# Shaping a minibinder against a Treponema DNA methyltransferase

## The starting design

The target is methylated-DNA--[protein]-cysteine S-methyltransferase from Treponema, possibly a single domain of it.

Target sequence: MSVHQGGIRFPLLYLEMETPLGRMCIAERAHTIVYVWLHRVGPRGSPVSGVCAQHVCPGKTALLRETQSQIHAYFCGALREFSVPVTAEGTPFMQRVWGATRNIAYGTTKSYAQLSQDIGCPRAARAVGQALHRNPLLLLIPCHRVISARASIGDFAYGSALKHFLLQQEAAVCACE

Starting minibinder, 63 residues: MRRRYKKKIKRVSKQLYRLIRLKAFSKKFIDEIVRQGSDEAVRIFLRLLERLVEYFKEEEEEQ

The predicted pose of the binder on its target:
């Protein structure tokens, strides 16, 4: 559905690209990236599922192409920080979790408990995990960098194998320099 | 020069596939990096692949 409250209705413009994780979709609305997800439907399904087809269009905007270029560079090991504008819609708590997650540096990790402390809610580690499971912006909000304190990889919306791959890729890049 | 890197990238990518059973870097993705990337970006990508092979070999041996 389109954004209703207090705003102009904008179409959801999207681009698909091939990545090491599979076919990835990038979606723009109102000149910011609003979704990045794997085309293969996981437990959560596509974020555009149930959106009216008349409001979802393929696009070749400069923003979508730049985002594609940055994701391509990320998987080549040549990019450590994304710089495209994003809007992640969610509750104030979710936005605090996602904001703190964006601050986790490339090649590093934080535990769910550490992240909950960072947002001023030190006993909210379970809720932090739930917010990360609902991350609308794969890679751009690097939820794969949040791990369990027991040295386990933890949960990931697209399965633990892909999370492990992303963490090892970042470690490998850091080890080269 | 990019032909030498492309051939080696394909070989190492196949080795990585055998270790993790994930076609992380498809032929299309590799071709695009080699075609569009700078010489430095292509060299960095090759080092990334080689390092990933090392990581997954070490992980397999520890199990």
């Amino acid at each position: 559905m389109s954004v209703h409250q207090g705003g102009i209705r904008f179409p959801l413009l999207y681009l698909e690209m091939e990545t090491p994780l599979g076919r990835m979709c990038i979606a723009e609305r109102a000149h910011t990236i609003v979704y990045v997800w794997l085309h293969r439907v996981g437990p959560r399904g596509s974020p555009v599922s149930g959106v009216c087809a008349q409001h979802v269009c393929p696009g070749k905007t400069a923003l979508l192409r730049e985002t594609q270029s940055q994701i391509h560079a990320y998987f080549c090991g040549a990019l450590r920080e994304f710089s495209v504008p994003v809007t992640a819609e969610g509750t104030p708590f979710m936005q605090r979790v996602w904001g703190a997650t964006r601050n986790i540096a490339y090649g590093t990790t934080k535990s769910y408990a550490q992240l909950s402390q960072d947002i001023g809610c030190p006993r909210a580690a379970r809720a932090v995990g739930q917010a990360l499971h609902r991350n609308p912006l794969l890679l751009l909000i690097p939820c794969h960098r949040v791990i369990s304190a027991r040295a386990s990889i933890g949960d990931f919306a697209y399965g633990s194998a892909l999370k492990h791959f992303l963490l090892q890729q970042e470690a490998a890049v850091c080890a080269c320099e | 020069m990019r032909r030498r890197y492309k051939k080696k990238i394909k070989r190492v990518s196949k080795q990585l596939y055998r270790l993790i059973r994930l076609k992380a870097f498809s032929k299309k993705f590799i071709d695009e990096i080699v075609r569009q990337g700078s010489d430095e970006a292509v060299r960095i990508f090759l080092r990334l692949l080689e390092r990933l092979v090392e990581y997954f070999k070490e992980e397999e041996e520890e199990q």

All structures and outcomes described here are computed from models of the interface, and none is measured.

The binder's third helix lies along the target's C-terminal helix, from His164 to Ala175, and reaches target Cys76 and Gly77. Its second helix meets target Glu18, Pro20, His72, Phe75 and Cys76. The end of its first helix and the following loop gather around target Phe165.

Each candidate is compared with the parent, the best design so far. Swaps always refer to the binder.

## The surface around target Pro20 and Cys76

The first candidate is I20G+F29W. Binder Ile20 rests on target Phe165, and binder Phe29 on target Pro20, His72 and Phe75. The result is a predicted loss, with no reliable placement of the binder. Glycine removes a nonpolar contact and may loosen the first helix, but the effects of the two swaps cannot be separated.

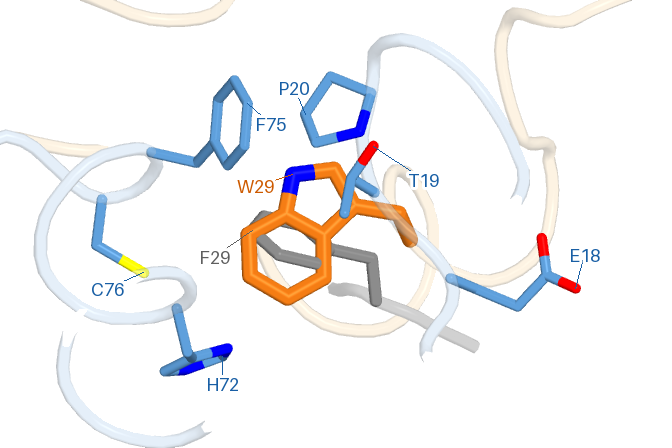
F29W near target Pro20, His72 and Phe75, with the old side chain gray, the new one orange and target residues blue. Throughout, dashed lines are the polar contacts of just the one model drawn; the text counts only contacts that most of the models share.

L22V+F29W pairs the same replacement of Phe29 with a change to binder Leu22, a loop residue touching target Phe165. This too is a predicted loss, and the binding position is uncertain. Valine may be too short to reach the target's ring.

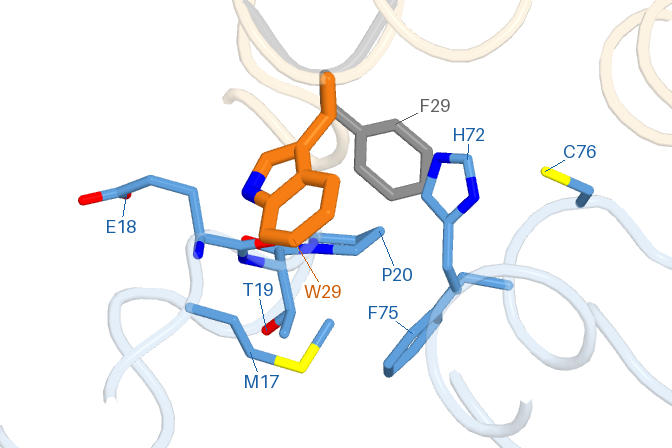
F29W, laid onto the earlier design's pose, near target Pro20, His72 and Phe75.

F29W+F45Y enlarges both Phe29 and binder Phe45, which contacts target Cys76 from the third helix. A predicted loss follows, again without a dependable complex. Tryptophan is common to all the candidates so far, but it has never been tested alone.

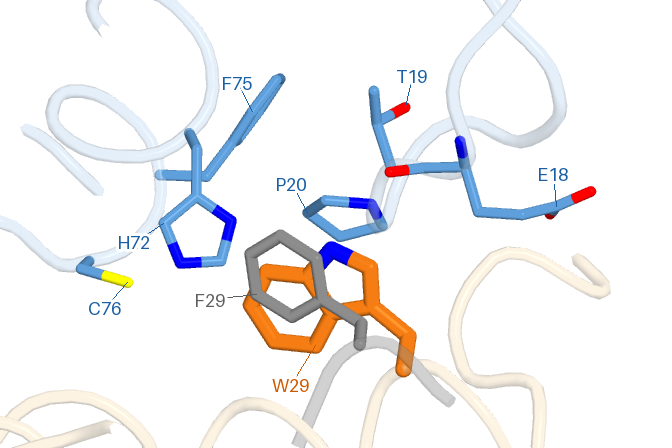
F29W beside target Pro20, His72, Phe75 and Cys76.

In I33V+L48H, the replaced binder residues are Ile33, on target His72 and Cys76, and Leu48, on target Gln169. The pair gives a predicted loss. The binder cannot be placed with confidence, so no contacts explain the result.

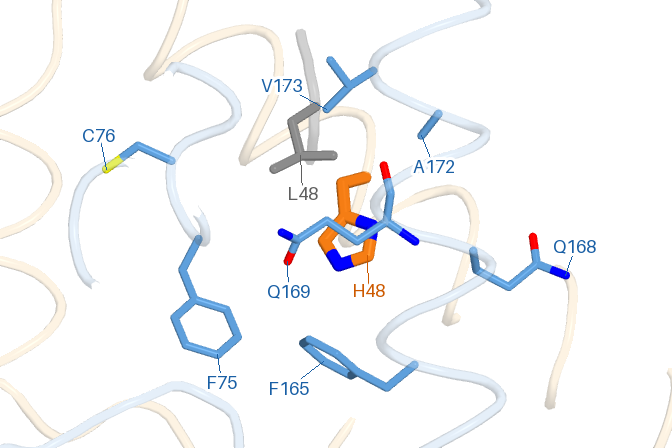
L48H among target Cys76, Gln169, Ala172 and Val173.

## Target His72 and the C-terminal helix

G37H+Y55L changes binder Gly37, a loop residue without a steady target contact, and binder Tyr55, which lies over target Ala171 and Ala172. The outcome is a predicted gain, and this candidate becomes the parent. The new His37 leans on target His72, while Leu55 keeps the Ala172 contact. Binder Leu48 also reaches target Val173, and binder Glu59 hydrogen-bonds to target Gln168. The histidine extends the interface and the smaller leucine may let the helices settle together, though either could account for the gain.

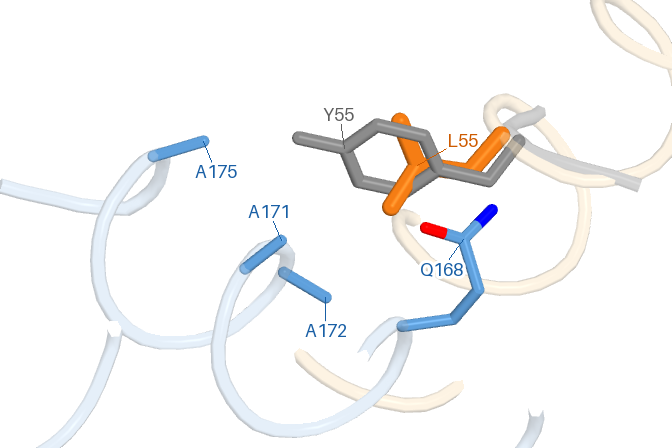
Y55L facing target Gln168, Ala171, Ala172 and Ala175.

L48H+R51K alters neighboring turns of the third helix. In the parent, Leu48 touches target Cys76, Gln169 and Val173, and Arg51 touches target Ala172. The predicted gain is large, and both swaps are carried forward. His48 now sits against target Gly77, Val173 and Cys176, and Lys51 spans target Ala172, Ala175 and Cys176. Binder His37 gains a hydrogen bond to target His72, although some second-helix contacts lapse.

Better coverage of the end of the target helix is a plausible reason, with the lysine's carbon chain supplying nonpolar surface. L48H appeared earlier in a loss, so its value seems to depend on the accompanying residues.

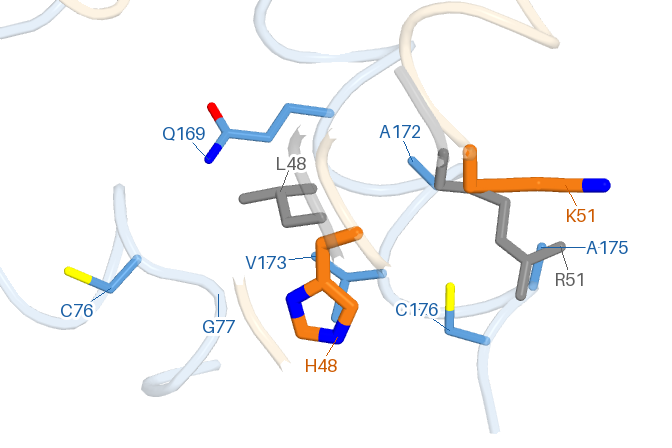
L48H+R51K near target Gly77, Ala172, Val173, Ala175 and Cys176.

I20G+F29W returns on this new parent, where binder Ile20 only grazes target Phe165 and binder Phe29 still meets target Pro20, His72 and Phe75. It brings a large predicted loss and no trustworthy placement. Since Ile20 contributes little direct contact, any harm from glycine may come through the binder's own fold.

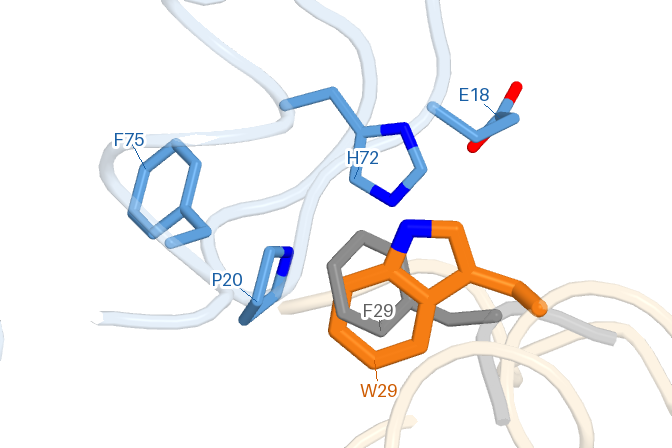
F29W near target Glu18, Pro20, His72 and Phe75.

K51Y+E59S replaces binder Lys51, on target Ala172, Ala175 and Cys176, and binder Glu59, which hydrogen-bonds to target His164 and Gln168. The model returns a large predicted loss, leaving the arrangement unresolved. Serine is probably too short to keep those bonds, and a rigid ring may fit less easily than flexible lysine.

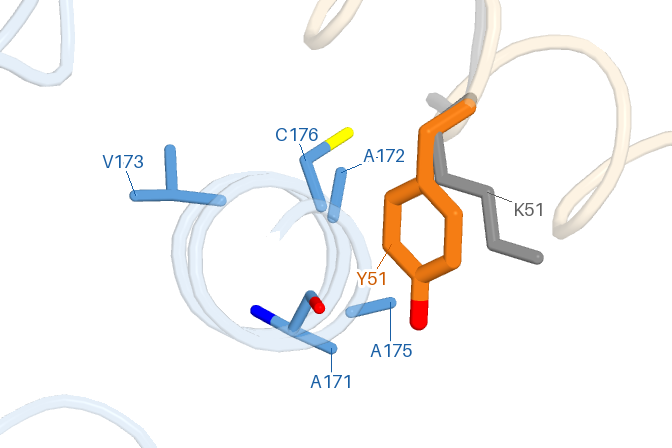
K51Y, laid onto the earlier design's pose, beside target Ala172, Ala175 and Cys176.

L16I+R47K makes conservative changes to binder Leu16, which brushes target Phe165, and binder Arg47, which contacts target Cys176. It amounts to a predicted loss. Ile16 settles on Phe165 and Lys47 retains Cys176, while binder Lys28 and Phe29 regain target Glu18 and Thr19, respectively. However, the hydrogen bond from binder His37 disappears, as do the contacts of binder Ala24 with target Pro20 and binder Leu52 with target Ala172. These distant changes may outweigh the added packing.

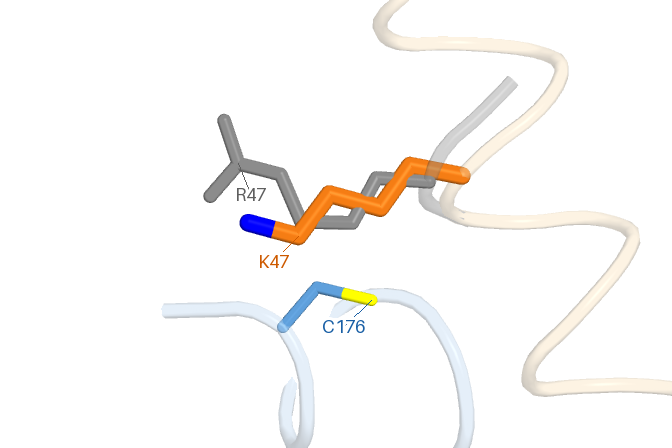
R47K next to target Cys176.

## The site between target Gly77 and Cys176, and the binder loops

A24P+H48S changes binder Ala24, a loop residue on target Pro20 and Phe165, and binder His48, on target Gly77, Val173 and Cys176. A large predicted loss results, with no well-defined complex. Serine would leave much of the histidine's space empty, and proline may constrain the loop unfavorably.

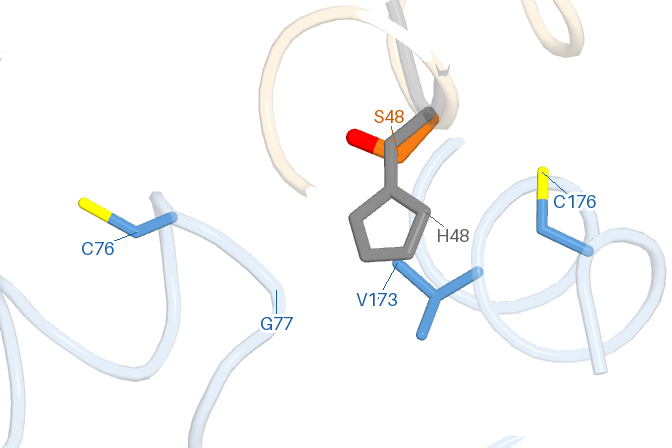
H48S, laid onto the earlier design's pose, near target Gly77, Val173 and Cys176.

L22V+H48N puts an amide in place of the same histidine and shortens binder Leu22, now touching target Leu162 and Phe165. The predicted loss is again large, and the binder's position is unreliable. Asparagine can mimic some of histidine's hydrogen bonding, but offers less surface for packing.

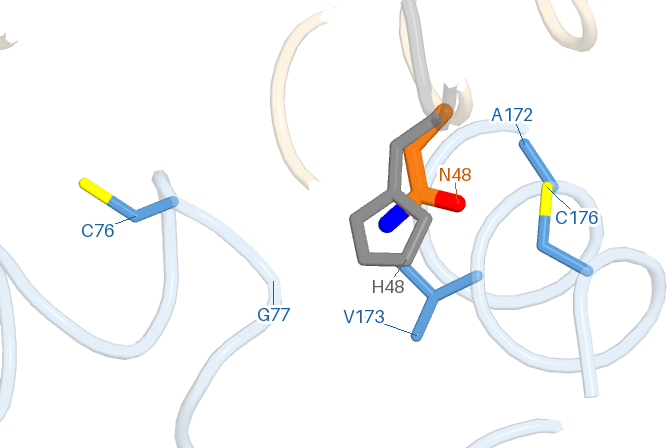
H48N, laid onto the earlier design's pose, near target Gly77, Val173 and Cys176.

H37L+H48Q replaces both His48 and binder His37, the hydrogen-bond partner of target His72. This produces a large predicted loss with no settled placement. Leucine's side chain cannot form that bond, and glutamine lacks a ring to lay against the target.

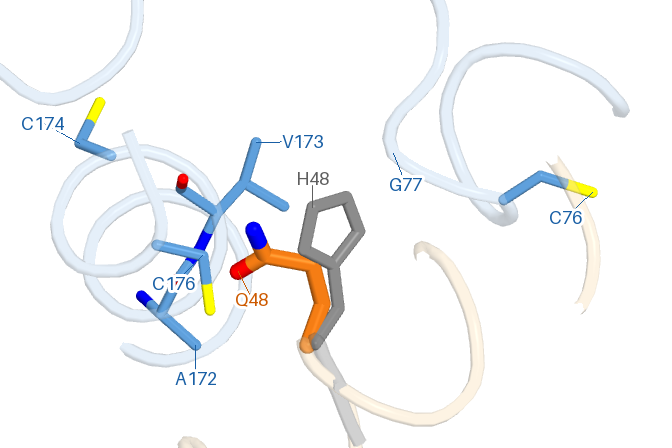
H48Q, laid onto the earlier design's pose, near target Gly77, Val173 and Cys176.

Q36L+H48Q retains His37 and instead changes binder Gln36, which only skims target His72, along with His48. Once more there is a large predicted loss and an uncertain complex. Every replacement of His48 accompanies a loss, which suggests that its ring suits this site, although each comes with another swap.

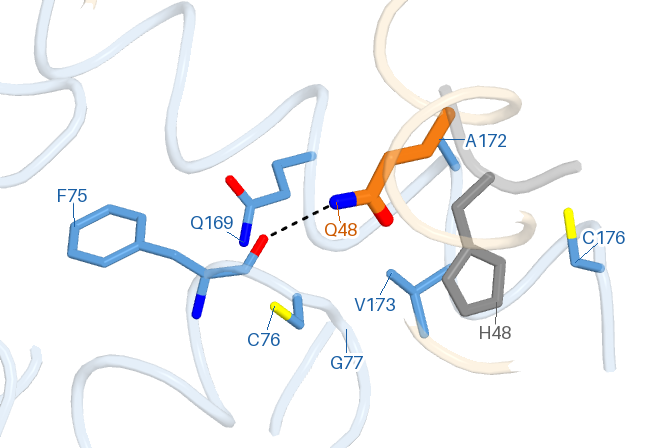
H48Q among target Cys76, Gly77, Val173 and Cys176.

K23Y+H37M alters two loop residues: binder Lys23, in marginal contact with target Pro20, and His37, bonded to target His72. The candidate shows a large predicted loss and cannot be docked dependably. Methionine, like leucine, would give up the hydrogen bond, while the tyrosine's role is unclear.

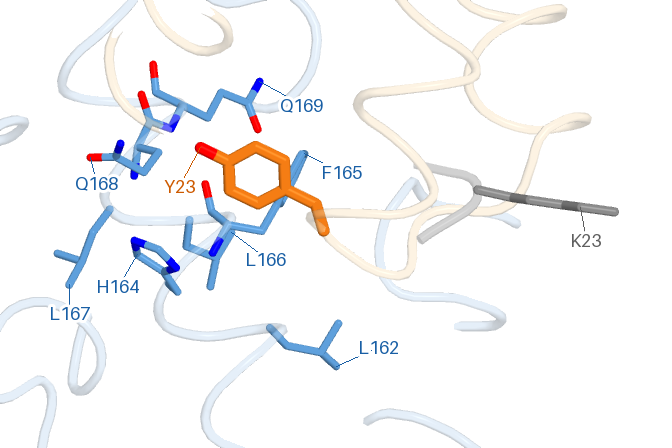
K23Y, laid onto the earlier design's pose, near target Leu162, His164 and Phe165.

## The patches around target Glu18, Cys76 and Phe165

F29W+F45Y is now applied to the current parent. As before, binder Phe29 contacts target Pro20, His72 and Phe75, and binder Phe45 contacts target Cys76. Here the pair yields a predicted gain and is carried forward. Trp29 keeps the phenylalanine's partners and adds target Glu18, Thr19 and Cys76, while Tyr45 stays on Cys76.

Binder Phe25 forms a backbone hydrogen bond with target Pro20, and binder Leu16 and Leu22 pick up target Phe165 and Ala161, respectively. Binder Ala24 loses its contacts, and Leu52 leaves target Ala172. The broad indole probably covers this patch more fully, though tyrosine may contribute. Because the same pair is a predicted loss on the starting design, it appears to need support from the intervening swaps.

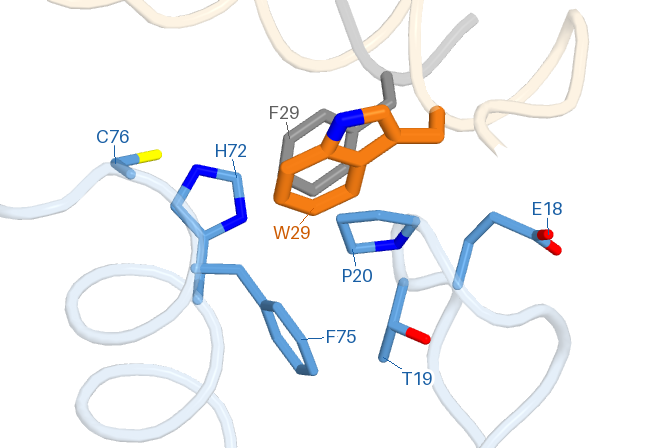
F29W against target Glu18, Thr19, Pro20, His72, Phe75 and Cys76.

F25L+I33V trims binder Phe25, which lies on target Pro20 and Phe165, and binder Ile33, now only lightly touching target His72 and Cys76. Predicted binding is essentially unchanged, so the parent stays. Leu25 makes no steady contact, and the backbone hydrogen bond goes. Val33 meets Cys76, however, and binder Ala24 returns to Pro20 and Phe165, apparently compensating.

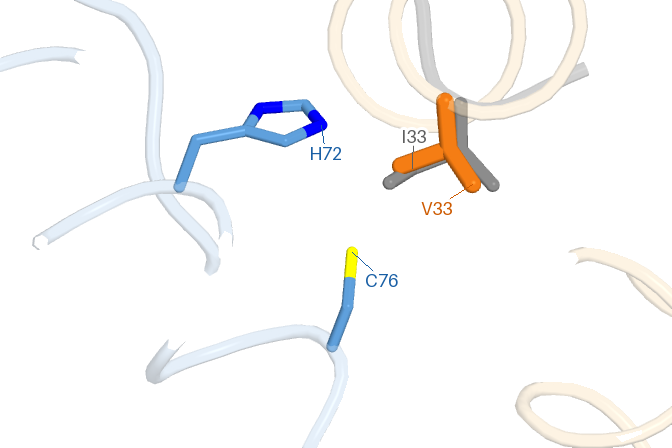
I33V beside target His72 and Cys76.

K51F+E59I substitutes nonpolar residues for binder Lys51, on target Ala172, Ala175 and Cys176, and binder Glu59, bonded to target His164 and Gln168. The predicted loss is large, and no credible arrangement emerges. As with K51Y+E59S, an aromatic ring arrives just as the glutamate's hydrogen bonds are given up, so either could be responsible.

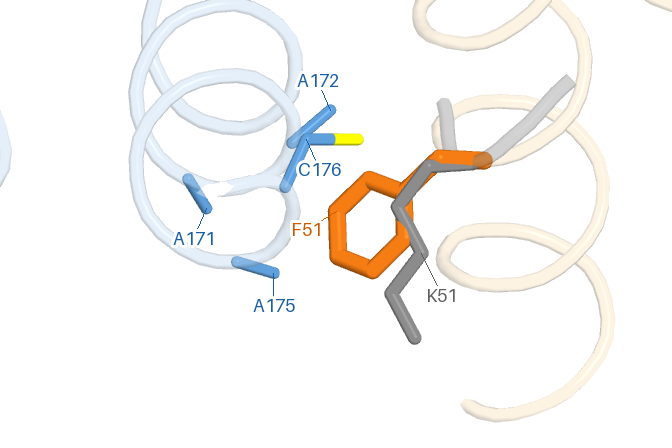
K51F, laid onto the earlier design's pose, near target Ala172, Ala175 and Cys176.

L22V+K28E changes binder Leu22, which contacts target Ala161, Leu162 and Phe165, and binder Lys28, which lies against target Glu18. It incurs a large predicted loss, with the placement in doubt. Glutamate would put like charges side by side, and valine may again fall short of the nonpolar patch.

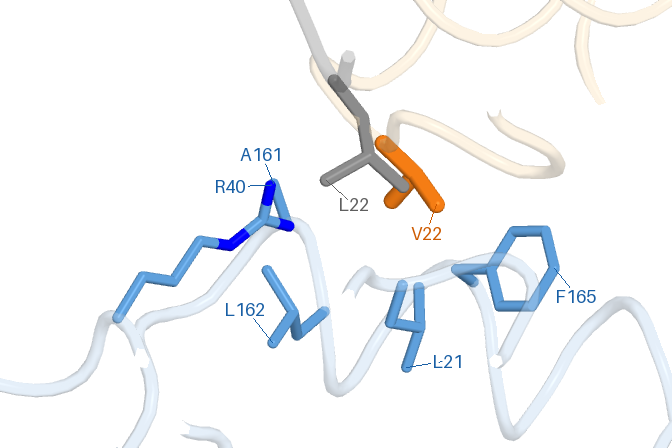
L22V, laid onto the earlier design's pose, near target Ala161, Leu162 and Phe165.

K28N+Q36L replaces the same lysine beside target Glu18, together with binder Gln36 at the edge of target His72. This is also a large predicted loss. Asn28 scarcely reaches Glu18, and Leu36 finds no stable partner. Binder Ala24 regains target Phe165, but the contacts that binder Leu16 and Leu22 had gained vanish, along with the backbone bond of Phe25. A long, positive side chain at position 28 may help hold this region in place, though Q36L could share the cost.

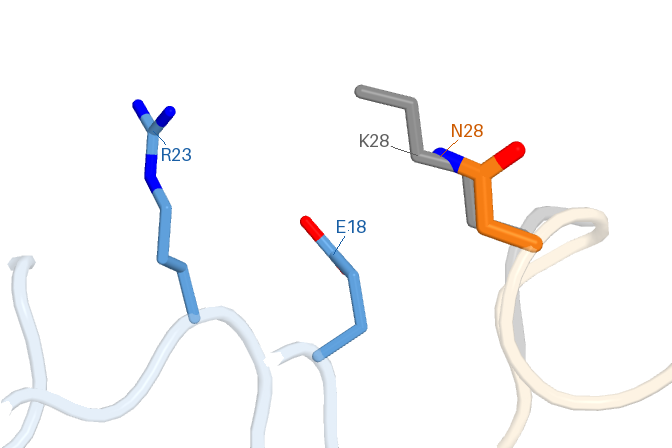
K28N near target Glu18 and Arg23.

## What the target favors

The best design carries F29W+G37H+F45Y+L48H+R51K+Y55L. It shows a large predicted gain over the start and has a confidently modelled interface.

Final sequence: MRRRYKKKIKRVSKQLYRLIRLKAFSKKWIDEIVRQHSDEAVRIYLRHLEKLVELFKEEEEEQ

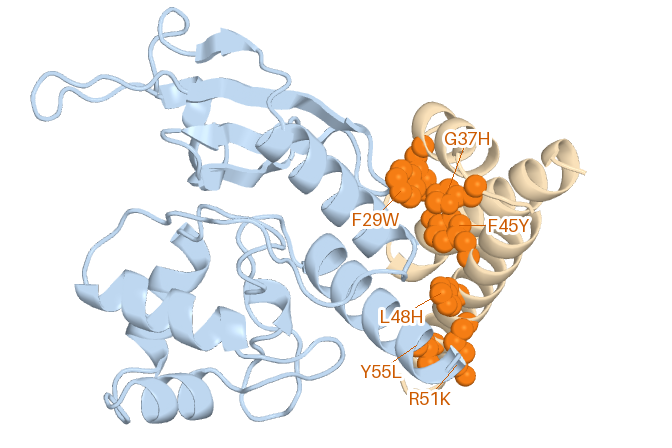
The final complex, with the target pale blue, the binder pale orange and side chains that differ from the start shown as orange spheres.

Along the target's C-terminal helix, the predictions favor a histidine at binder position 48, between target Gly77, Val173 and Cys176, and a flexible lysine at 51. Binder Leu52, Leu55 and Phe56 continue the nonpolar face, and Glu59 supplies hydrogen bonds to target His164 and Gln168.

Across the rest of the site, they favor leucine at binder position 22 against target Phe165, a hydrogen-bonding histidine at 37 beside target His72, and lysine at 28 near target Glu18, which binder Ser26 also hydrogen-bonds. Tryptophan at 29 with tyrosine at 45 is favored only once the swaps at 37, 48, 51 and 55 are present. Positions 25 and 33 tolerate somewhat smaller nonpolar residues when changed together.

The predictions disfavor glycine at binder position 20, valine at 22, removal of the positive charge at 28, replacement of either interface histidine, and an aromatic ring at 51 combined with removal of Glu59. Every swap is tested in a pair, so these preferences are firmer for the combinations than for any single residue.